# Side-chain recognition between an antibody Fv and HPr

The target, the phosphocarrier protein HPr from Anaerococcus: MYEQKVTLTNEIGLHARPASIFIRAAVKFPCDITVEKNGRSYNAKSIMSVLSMSASNGDELIIRASGDSEEEAVKSLVEVIENKINNQ

The starting Fv: VH: QVQLVQSGAEVKKPGSSVKVSCKASGYTFTSSAISWVRQAPGQGLEYLGYIVPVNGQTNYNEKFKGRVTITADKSTSTAYMELSSLRSEDTAVYYCARLKQEDPELLSMDVWGQGTMVTVSS VL: DVVMTQSPLSLPVTLGQPASISCRSSQSLLGLQGFSFLNWFQQRPGQSPRRLIYKVSDRSSGVPDRFSGSGSGTDFTLKISRVEAEDVGVYYCMQNEVAPYTFGQGTKLEIK

Here is the predicted structure of the unmutated complex.
Amino acid sequence: MYEQKVTLTNEIGLHARPASIFIRAAVKFPCDITVEKNGRSYNAKSIMSVLSMSASNGDELIIRASGDSEEEAVKSLVEVIENKINNQ
Amino acid sequence: QVQLVQSGAEVKKPGSSVKVSCKASGYTFTSSAISWVRQAPGQGLEYLGYIVPVNGQTNYNEKFKGRVTITADKSTSTAYMELSSLRSEDTAVYYCARLKQEDPELLSMDVWGQGTMVTVSS
Amino acid sequence: DVVMTQSPLSLPVTLGQPASISCRSSQSLLGLQGFSFLNWFQQRPGQSPRRLIYKVSDRSSGVPDRFSGSGSGTDFTLKISRVEAEDVGVYYCMQNEVAPYTFGQGTKLEIK
């Protein structure tokens, strides 16, 4: 198991297009991946789960992965949150 | 069986508001999103927005920003769409449609309500 | 907004013959992880739309296998291998890759 914290800094958070970008990155990895917000875990590979999380600007998330490529998966998703969902 | 049943037809004057209901049955209401689409007479389909009932999160078509409000009541399994400042060009059939998760990353409009005719006339 | 353009807008077809409807997007849907959120809907006269196809080519439950979808990038096609009388109606493509979700103008299929 590998995990890393990341803070959302995009204005609209993880809904609509940012959520879709995140999920698409997650489904490429074979390992189990979860996102924790406020002590509750969400399936990083499910669009309904991610939308249900209601993650907003300023929220601290814990990205966890377990299985093959777990470290690569977590690092890739942290990069997505920091650099890709802003579409900058 | 999954059903979306909408409220009845409405006739409205310009400048007023309309609120259409969409009652869901046959599935867990909070497991999917609900979208709204309209169709003017003889015209094509136009997306208005969606709601995620579990937390009330919405996405709106910016064309309607400020005029459309989508809400959901989990206790009655009902979504609502309200359109304000009505104009004659808002005359249309308004549909709700379930956005079902078909793949991990995909929501799609799999079940549609019967539609609600809203007529705006002076 | 992504503009979806259908062709033809009117499609008269002889019973039992094939039909083909084209849908083009104003921007590539492939650049979004090679996965296209392209849907096809059928609206029979006086009815609500019905989903036929999602994810470019996946048929909804209960949709006959004479309906098939294909395409990638900006070009997508709905085919009906043998048109039947109940296929009369208007067909819409829709993308839900990029908000706002957008529909094509519709293709009216009629039996000639």
């Amino acid at each position: 198991m590998y995990e890393q914290k990341v803070t959302l800094t995009n204005e609209i958070g993880l809904h609509a297009r940012p959520a879709s970008i995140f999920i698409r990155a997650a489904v490429k990895f074979p390992c189990d991946i979860t996102v924790e917000k406020n002590g509750r875990s969400y399936n990083a590979k499910s669009i309904m789960s991610v939308l249900s999380m209601s993650a907003s600007n300023g929220d601290e998330l814990i990205i966890r992965a377990s299985g093959d490529s777990e470290e690569e998966a977590v690092k890739s998703l942290v990069e997505v949150i920091e650099n890709k969902i802003n579409n900058q | 069986q999954v059903q979306l049943v909408q409220s009845g037809a409405e006739v409205k004057k310009p400048g007023s508001s309309v609120k259409v209901s969409c009652k869901a049955s046959g599935y867990t209401f909070t497991s999917s999103a609900i979208s709204w689409v309209r169709q003017a007479p003889g015209q094509g389909l136009e997306y208005l927005g969606y709601i995620v009932p579990v937390n009330g999160q919405t996405n709106y078509n910016e064309k309607f920003k400020g005029r459309v409000t989508i809400t959901a009541d989990k206790s009655t399994s009902t979504a609502y769409m309200e359109l304000s400042s009505l104009r004659s060009e808002d005359t249309a059939v308004y549909y709700c449609a379930r956005l079902k998760q078909e793949d991990p990353e995909l929501l799609s409009m799999d079940v549609w309500g019967q539609g609600t005719m809203v007529t705006v006339s002076s | 907004d992504v503009v979806m353009t259908q062709s033809p807008l009117s499609l008269p077809v002889t019973l039992g013959q094939p039909a083909s409807i084209s849908c083009r997007s104003s921007q590539s849907l492939l650049g979004l992880q090679g996965f296209s959120f392209l849907n096809w809907f059928q609206q029979r006269p006086g009815q609500s739309p019905r989903r036929l196809i999602y994810k470019v080519s996946d048929r909804s439950s209960g949709v006959p296998d004479r309906f098939s979808g294909s395409g990638s990038g900006t070009d997508f096609t709905l085919k009906i291998s043998r048109v039947e009388a109940e296929d009369v109606g208007v067909y819409y493509c829709m993308q839900n890759e990029v908000a706002p979700y957008t529909f094509g103008q519709g293709t009216k299929l009629e039996i000639k």

The site spans two helical stretches of HPr, one bearing R17, R24 and V27, the other I47, M48, L51 and S52, with loop residues H15, K45, S46 and S54 alongside. Antibody residues are marked VH or VL, and unmarked residues belong to HPr. Numbering is sequential along each chain. All structures and binding changes described here are computational predictions, not observations.

## Step 1. VH N55M

The calculation disfavors VH N55M, in CDR-H2. Asparagine hydrogen-bonds to S54 and the backbone of L51 and S52, whereas methionine merely rests against S54. Losing these bonds probably explains the penalty, although VL F37 also loses contact with R24. The starting design remains the current lead.

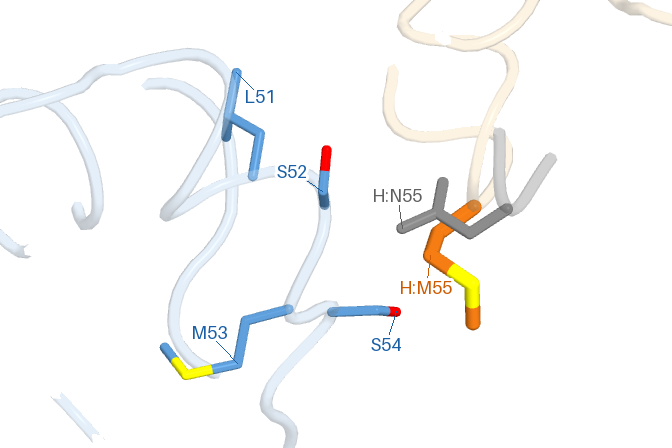
VH N55M beside L51, S52 and S54, with the old side chain gray, the new one orange and HPr residues blue. Only one of the repeated predictions is pictured each time, with dashes for its possible hydrogen bonds; the text counts only contacts that most of the models share.

## Step 2. VH E105W

VH E105W, in CDR-H3, is predicted to be neutral. Glutamate lies against R24, while tryptophan meets V27 instead, and VL F37 parts from R24. The new hydrophobic contact may offset these losses. Glutamate stays.

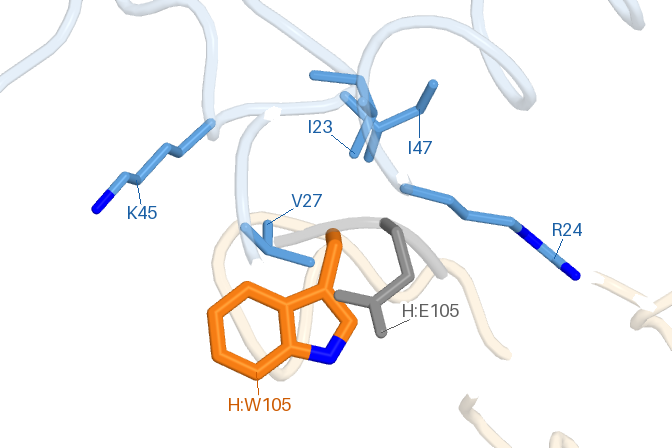
VH E105W with I23, R24 and V27.

## Step 3. VH D103S

Predicted affinity rises with VH D103S, in CDR-H3. Aspartate only grazes I47, and serine makes no persistent contact with HPr, so the contacts do not explain the gain. The replacement enters the current lead.

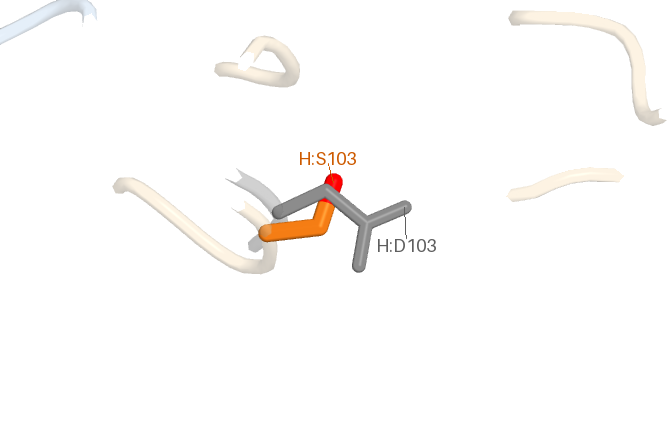
VH D103S, with no HPr residue near enough to draw.

## Step 4. VH V52L and VL V98Y

Together, VH V52L and VL V98Y are predicted to be beneficial. In CDR-H2, leucine keeps valine's contact with L51 and also reaches M48. In CDR-L3, valine scarcely reaches R17, but tyrosine lies against it and forms a hydrogen bond. Elsewhere, VH P104 gains contact with V27, and VH E105 and VL Q33 with R24. Both replacements are carried forward, their separate contributions unresolved.

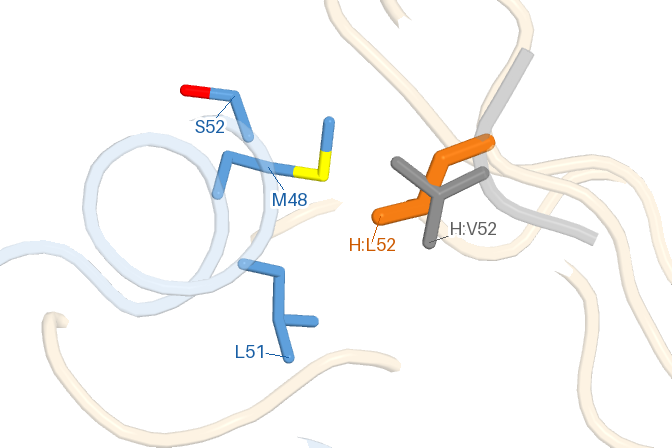
VH V52L with M48, L51 and S52.

## Step 5. VH L52V, VL L32S and VL V56G

The combination of VH L52V, VL L32S and VL V56G is favored by the calculation. The restored VH V52 touches L51 but gives up M48. In CDR-L1, serine meets R24 where leucine had no lasting partner. VL position 56, in CDR-L2, makes no stable contact with either residue in place.

Around them, VH Q57 gains a hydrogen bond to the L51 backbone but leaves S54, VH E105 forms a salt bridge with R24 but leaves I23, and VL Q33 shifts from R24 to V27. The new polar bonds may help, though no single replacement can be credited. All three are kept.

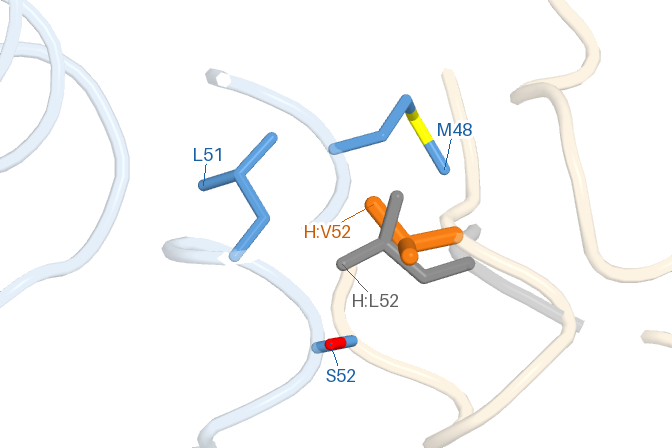
VH L52V beside M48, L51 and S52.

## Step 6. VH N55L

With VH N55L, predicted affinity falls. Leucine touches S54 but cannot reproduce asparagine's hydrogen bonds to that residue and the L51 backbone. The bonds from VH Q57 to L51 and from the VL E97 backbone to R17 also disappear. As with methionine, nonpolar contact seems a poor substitute for the amide, which is retained.

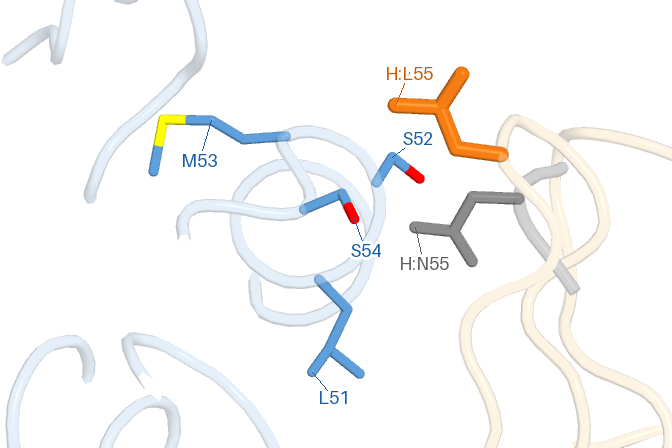
VH N55L near L51, S52 and S54.

## Step 7. VH P104Y

VH P104Y, in CDR-H3, is predicted to be deleterious. Tyrosine preserves proline's contact with V27 and its main-chain hydrogen bond with I47, and adds contact with K45. However, VH Q101 loses its packing against S46, and VL E97 its backbone bond to R17. Proline stays; its rigid ring may hold the loop in a useful shape.

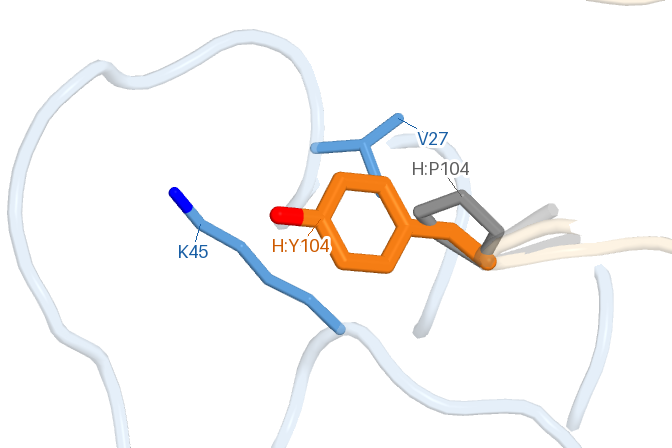
VH P104Y with V27 and K45.

## Step 8. VH P104D

The calculation disfavors VH P104D. Aspartate keeps the V27 and I47 interactions and touches K45, without forming a salt bridge. The losses seen with tyrosine recur, and VL E97 takes over from VL F37 in packing against R24. A small acidic residue apparently cannot stand in for proline either, and the current lead is unchanged.

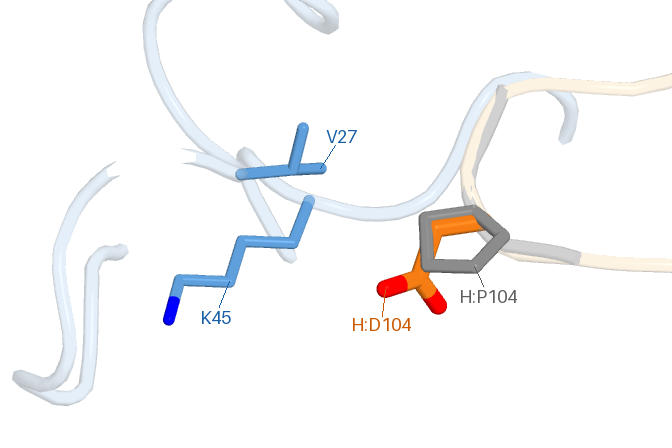
VH P104D beside V27 and K45.

## Step 9. VL S32T

Predicted affinity holds about level with VL S32T. Serine contacts R24, whereas threonine contacts K28, apparently an even trade between neighboring basic residues. Serine is retained.

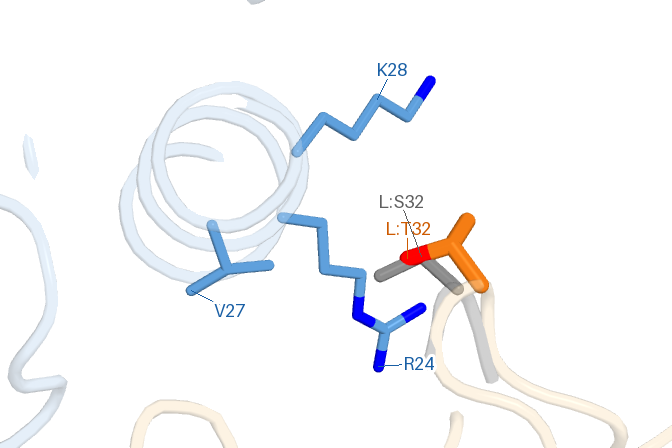
VL S32T with R24, V27 and K28.

## Step 10. VH T30S, VL S32Q and VL Q33F

When VH T30S, VL S32Q and VL Q33F are combined, predicted affinity falls sharply. VH position 30, in CDR-H1, only brushes M48 before and after. VL Q32 keeps the R24 contact, adds a hydrogen bond to its backbone and reaches K28. VL F33 touches V27 as glutamine did.

The losses lie elsewhere: the VH Q57 bond to L51, the VL E97 backbone bond to R17 and the VL Y98 contact with R17. A loosened hold on R17 may contribute, but the cost cannot be assigned to one replacement. None is kept.

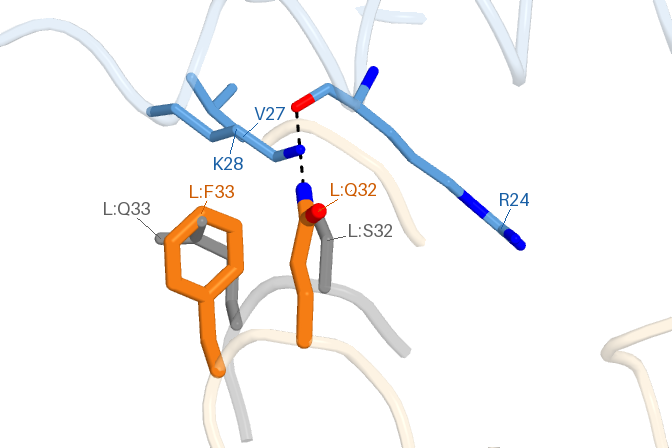
VL S32Q and VL Q33F near R24, V27 and K28.

## Step 11. VL E97R and VL Y98N

The CDR-L3 pair VL E97R and VL Y98N is predicted to be neutral. Glutamate's salt bridges with R17 and R24 vanish, as do tyrosine's contact with R17 and the VH E105 bridge to R24. The new arginine brings a like charge near R24, yet its backbone hydrogen-bonds to that residue. VL N98 and VL S32 also gain hydrogen bonds with R24, which perhaps compensates. The pair is not adopted.

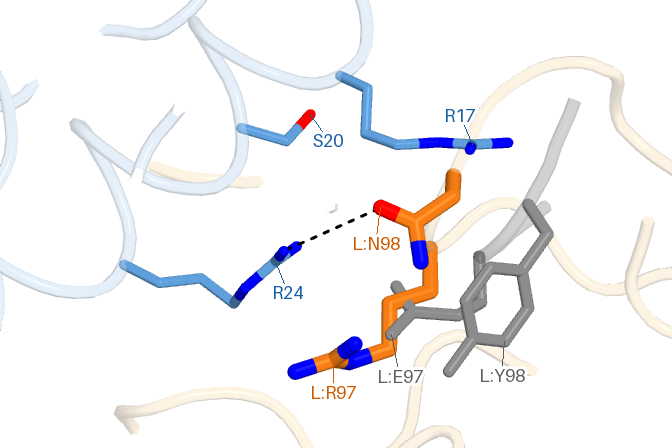
VL E97R and VL Y98N with R17, S20 and R24.

## Step 12. VL Q33I

VL Q33I, in CDR-L1, leaves predicted affinity essentially unchanged. Both side chains lean on V27, suggesting that extra hydrophobicity adds little here. Glutamine stays.

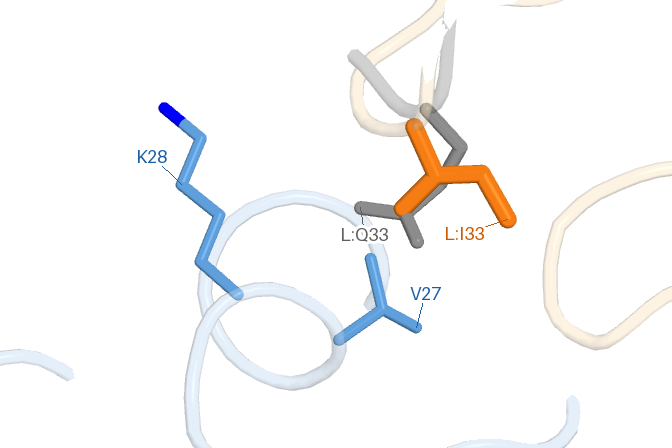
VL Q33I beside V27 and K28.

## Step 13. VH Q57L

The calculation favors VH Q57L, in CDR-H2. Leucine maintains the H15 contact and exchanges glutamine's hydrogen bond to the L51 backbone for packing against L51, while VH N55 gains contact with S52. A nonpolar side chain seems to suit the surface offered by H15 and L51. It joins the current lead.

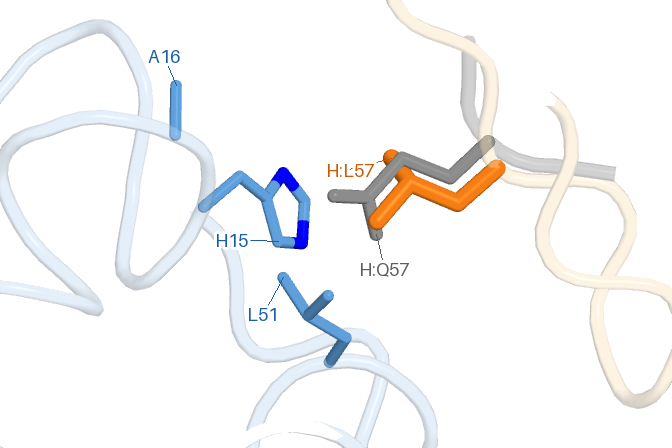
VH Q57L with H15, A16 and L51.

## Step 14. VL F37R

VL F37R, in CDR-L1, is predicted to be deleterious. Phenylalanine lies against R24, whereas arginine sets a positive charge beside it. R24 also loses its salt bridge with VH E105 and its contact with VL S32. Repulsion is a likely cause, with no new hydrogen bonds to offset it. Phenylalanine stays.

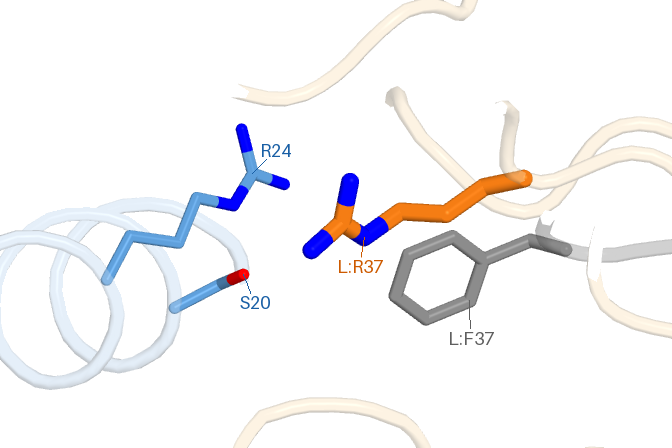
VL F37R near S20 and R24.

## Step 15. VH P104W

Predicted affinity falls with VH P104W. Tryptophan retains the V27 and I47 interactions and adds contacts with K45 and S46, but VH Q101 no longer packs against S46. All three replacements of this proline share that loss, consistent with a role in shaping the loop. Proline is kept.

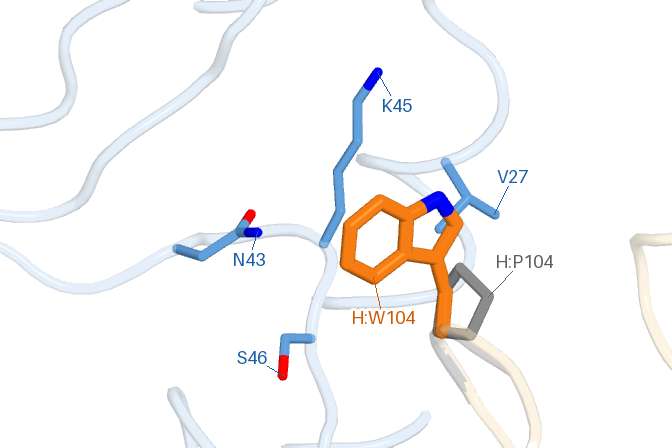
VH P104W with V27, K45 and S46.

## What HPr wants from a binder

The best design overall is the lead from step 13: VH: QVQLVQSGAEVKKPGSSVKVSCKASGYTFTSSAISWVRQAPGQGLEYLGYIVPVNGLTNYNEKFKGRVTITADKSTSTAYMELSSLRSEDTAVYYCARLKQESPELLSMDVWGQGTMVTVSS VL: DVVMTQSPLSLPVTLGQPASISCRSSQSLLGSQGFSFLNWFQQRPGQSPRRLIYKGSDRSSGVPDRFSGSGSGTDFTLKISRVEAEDVGVYYCMQNEYAPYTFGQGTKLEIK

It carries VH Q57L and VH D103S together with VL L32S, VL V56G and VL V98Y, and its predicted binding is far better than that of the starting Fv.

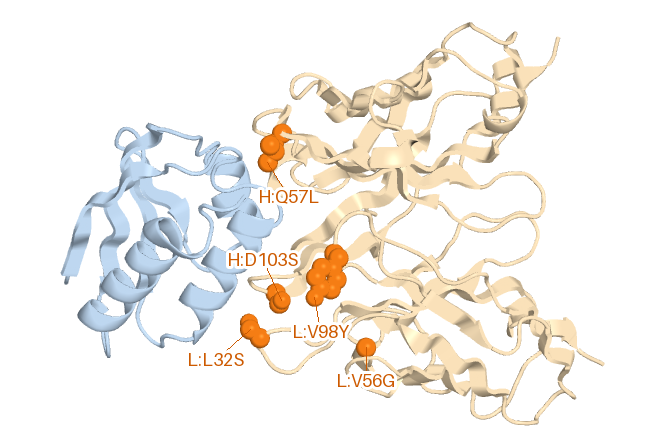
The final complex, with HPr pale blue, the Fv pale orange and side chains that differ from the start as orange spheres.

Along the stretch from S46 to S54, the predictions favor nonpolar packing combined with well-placed amides. VH V52, VH V54, VH L57 and VH L107 cover the helical surface, while VH N55 and VH Q101 hydrogen-bond to serines and backbone. In CDR-H3, the calculation prefers proline at VH 104 and serine over aspartate at VH 103.

Around R17 and R24, the favored design uses the acids VH E105 and VL E97 and the aromatic rings of VL F37 and VL Y98, although some alternatives are predicted to do as well. VL 32 accepts serine or threonine, and VL 33 glutamine or isoleucine.

The predictions argue against nonpolar residues at VH 55, replacing VH P104 for extra contacts, arginine at VL 37, and the combination of VH T30S, VL S32Q and VL Q33F.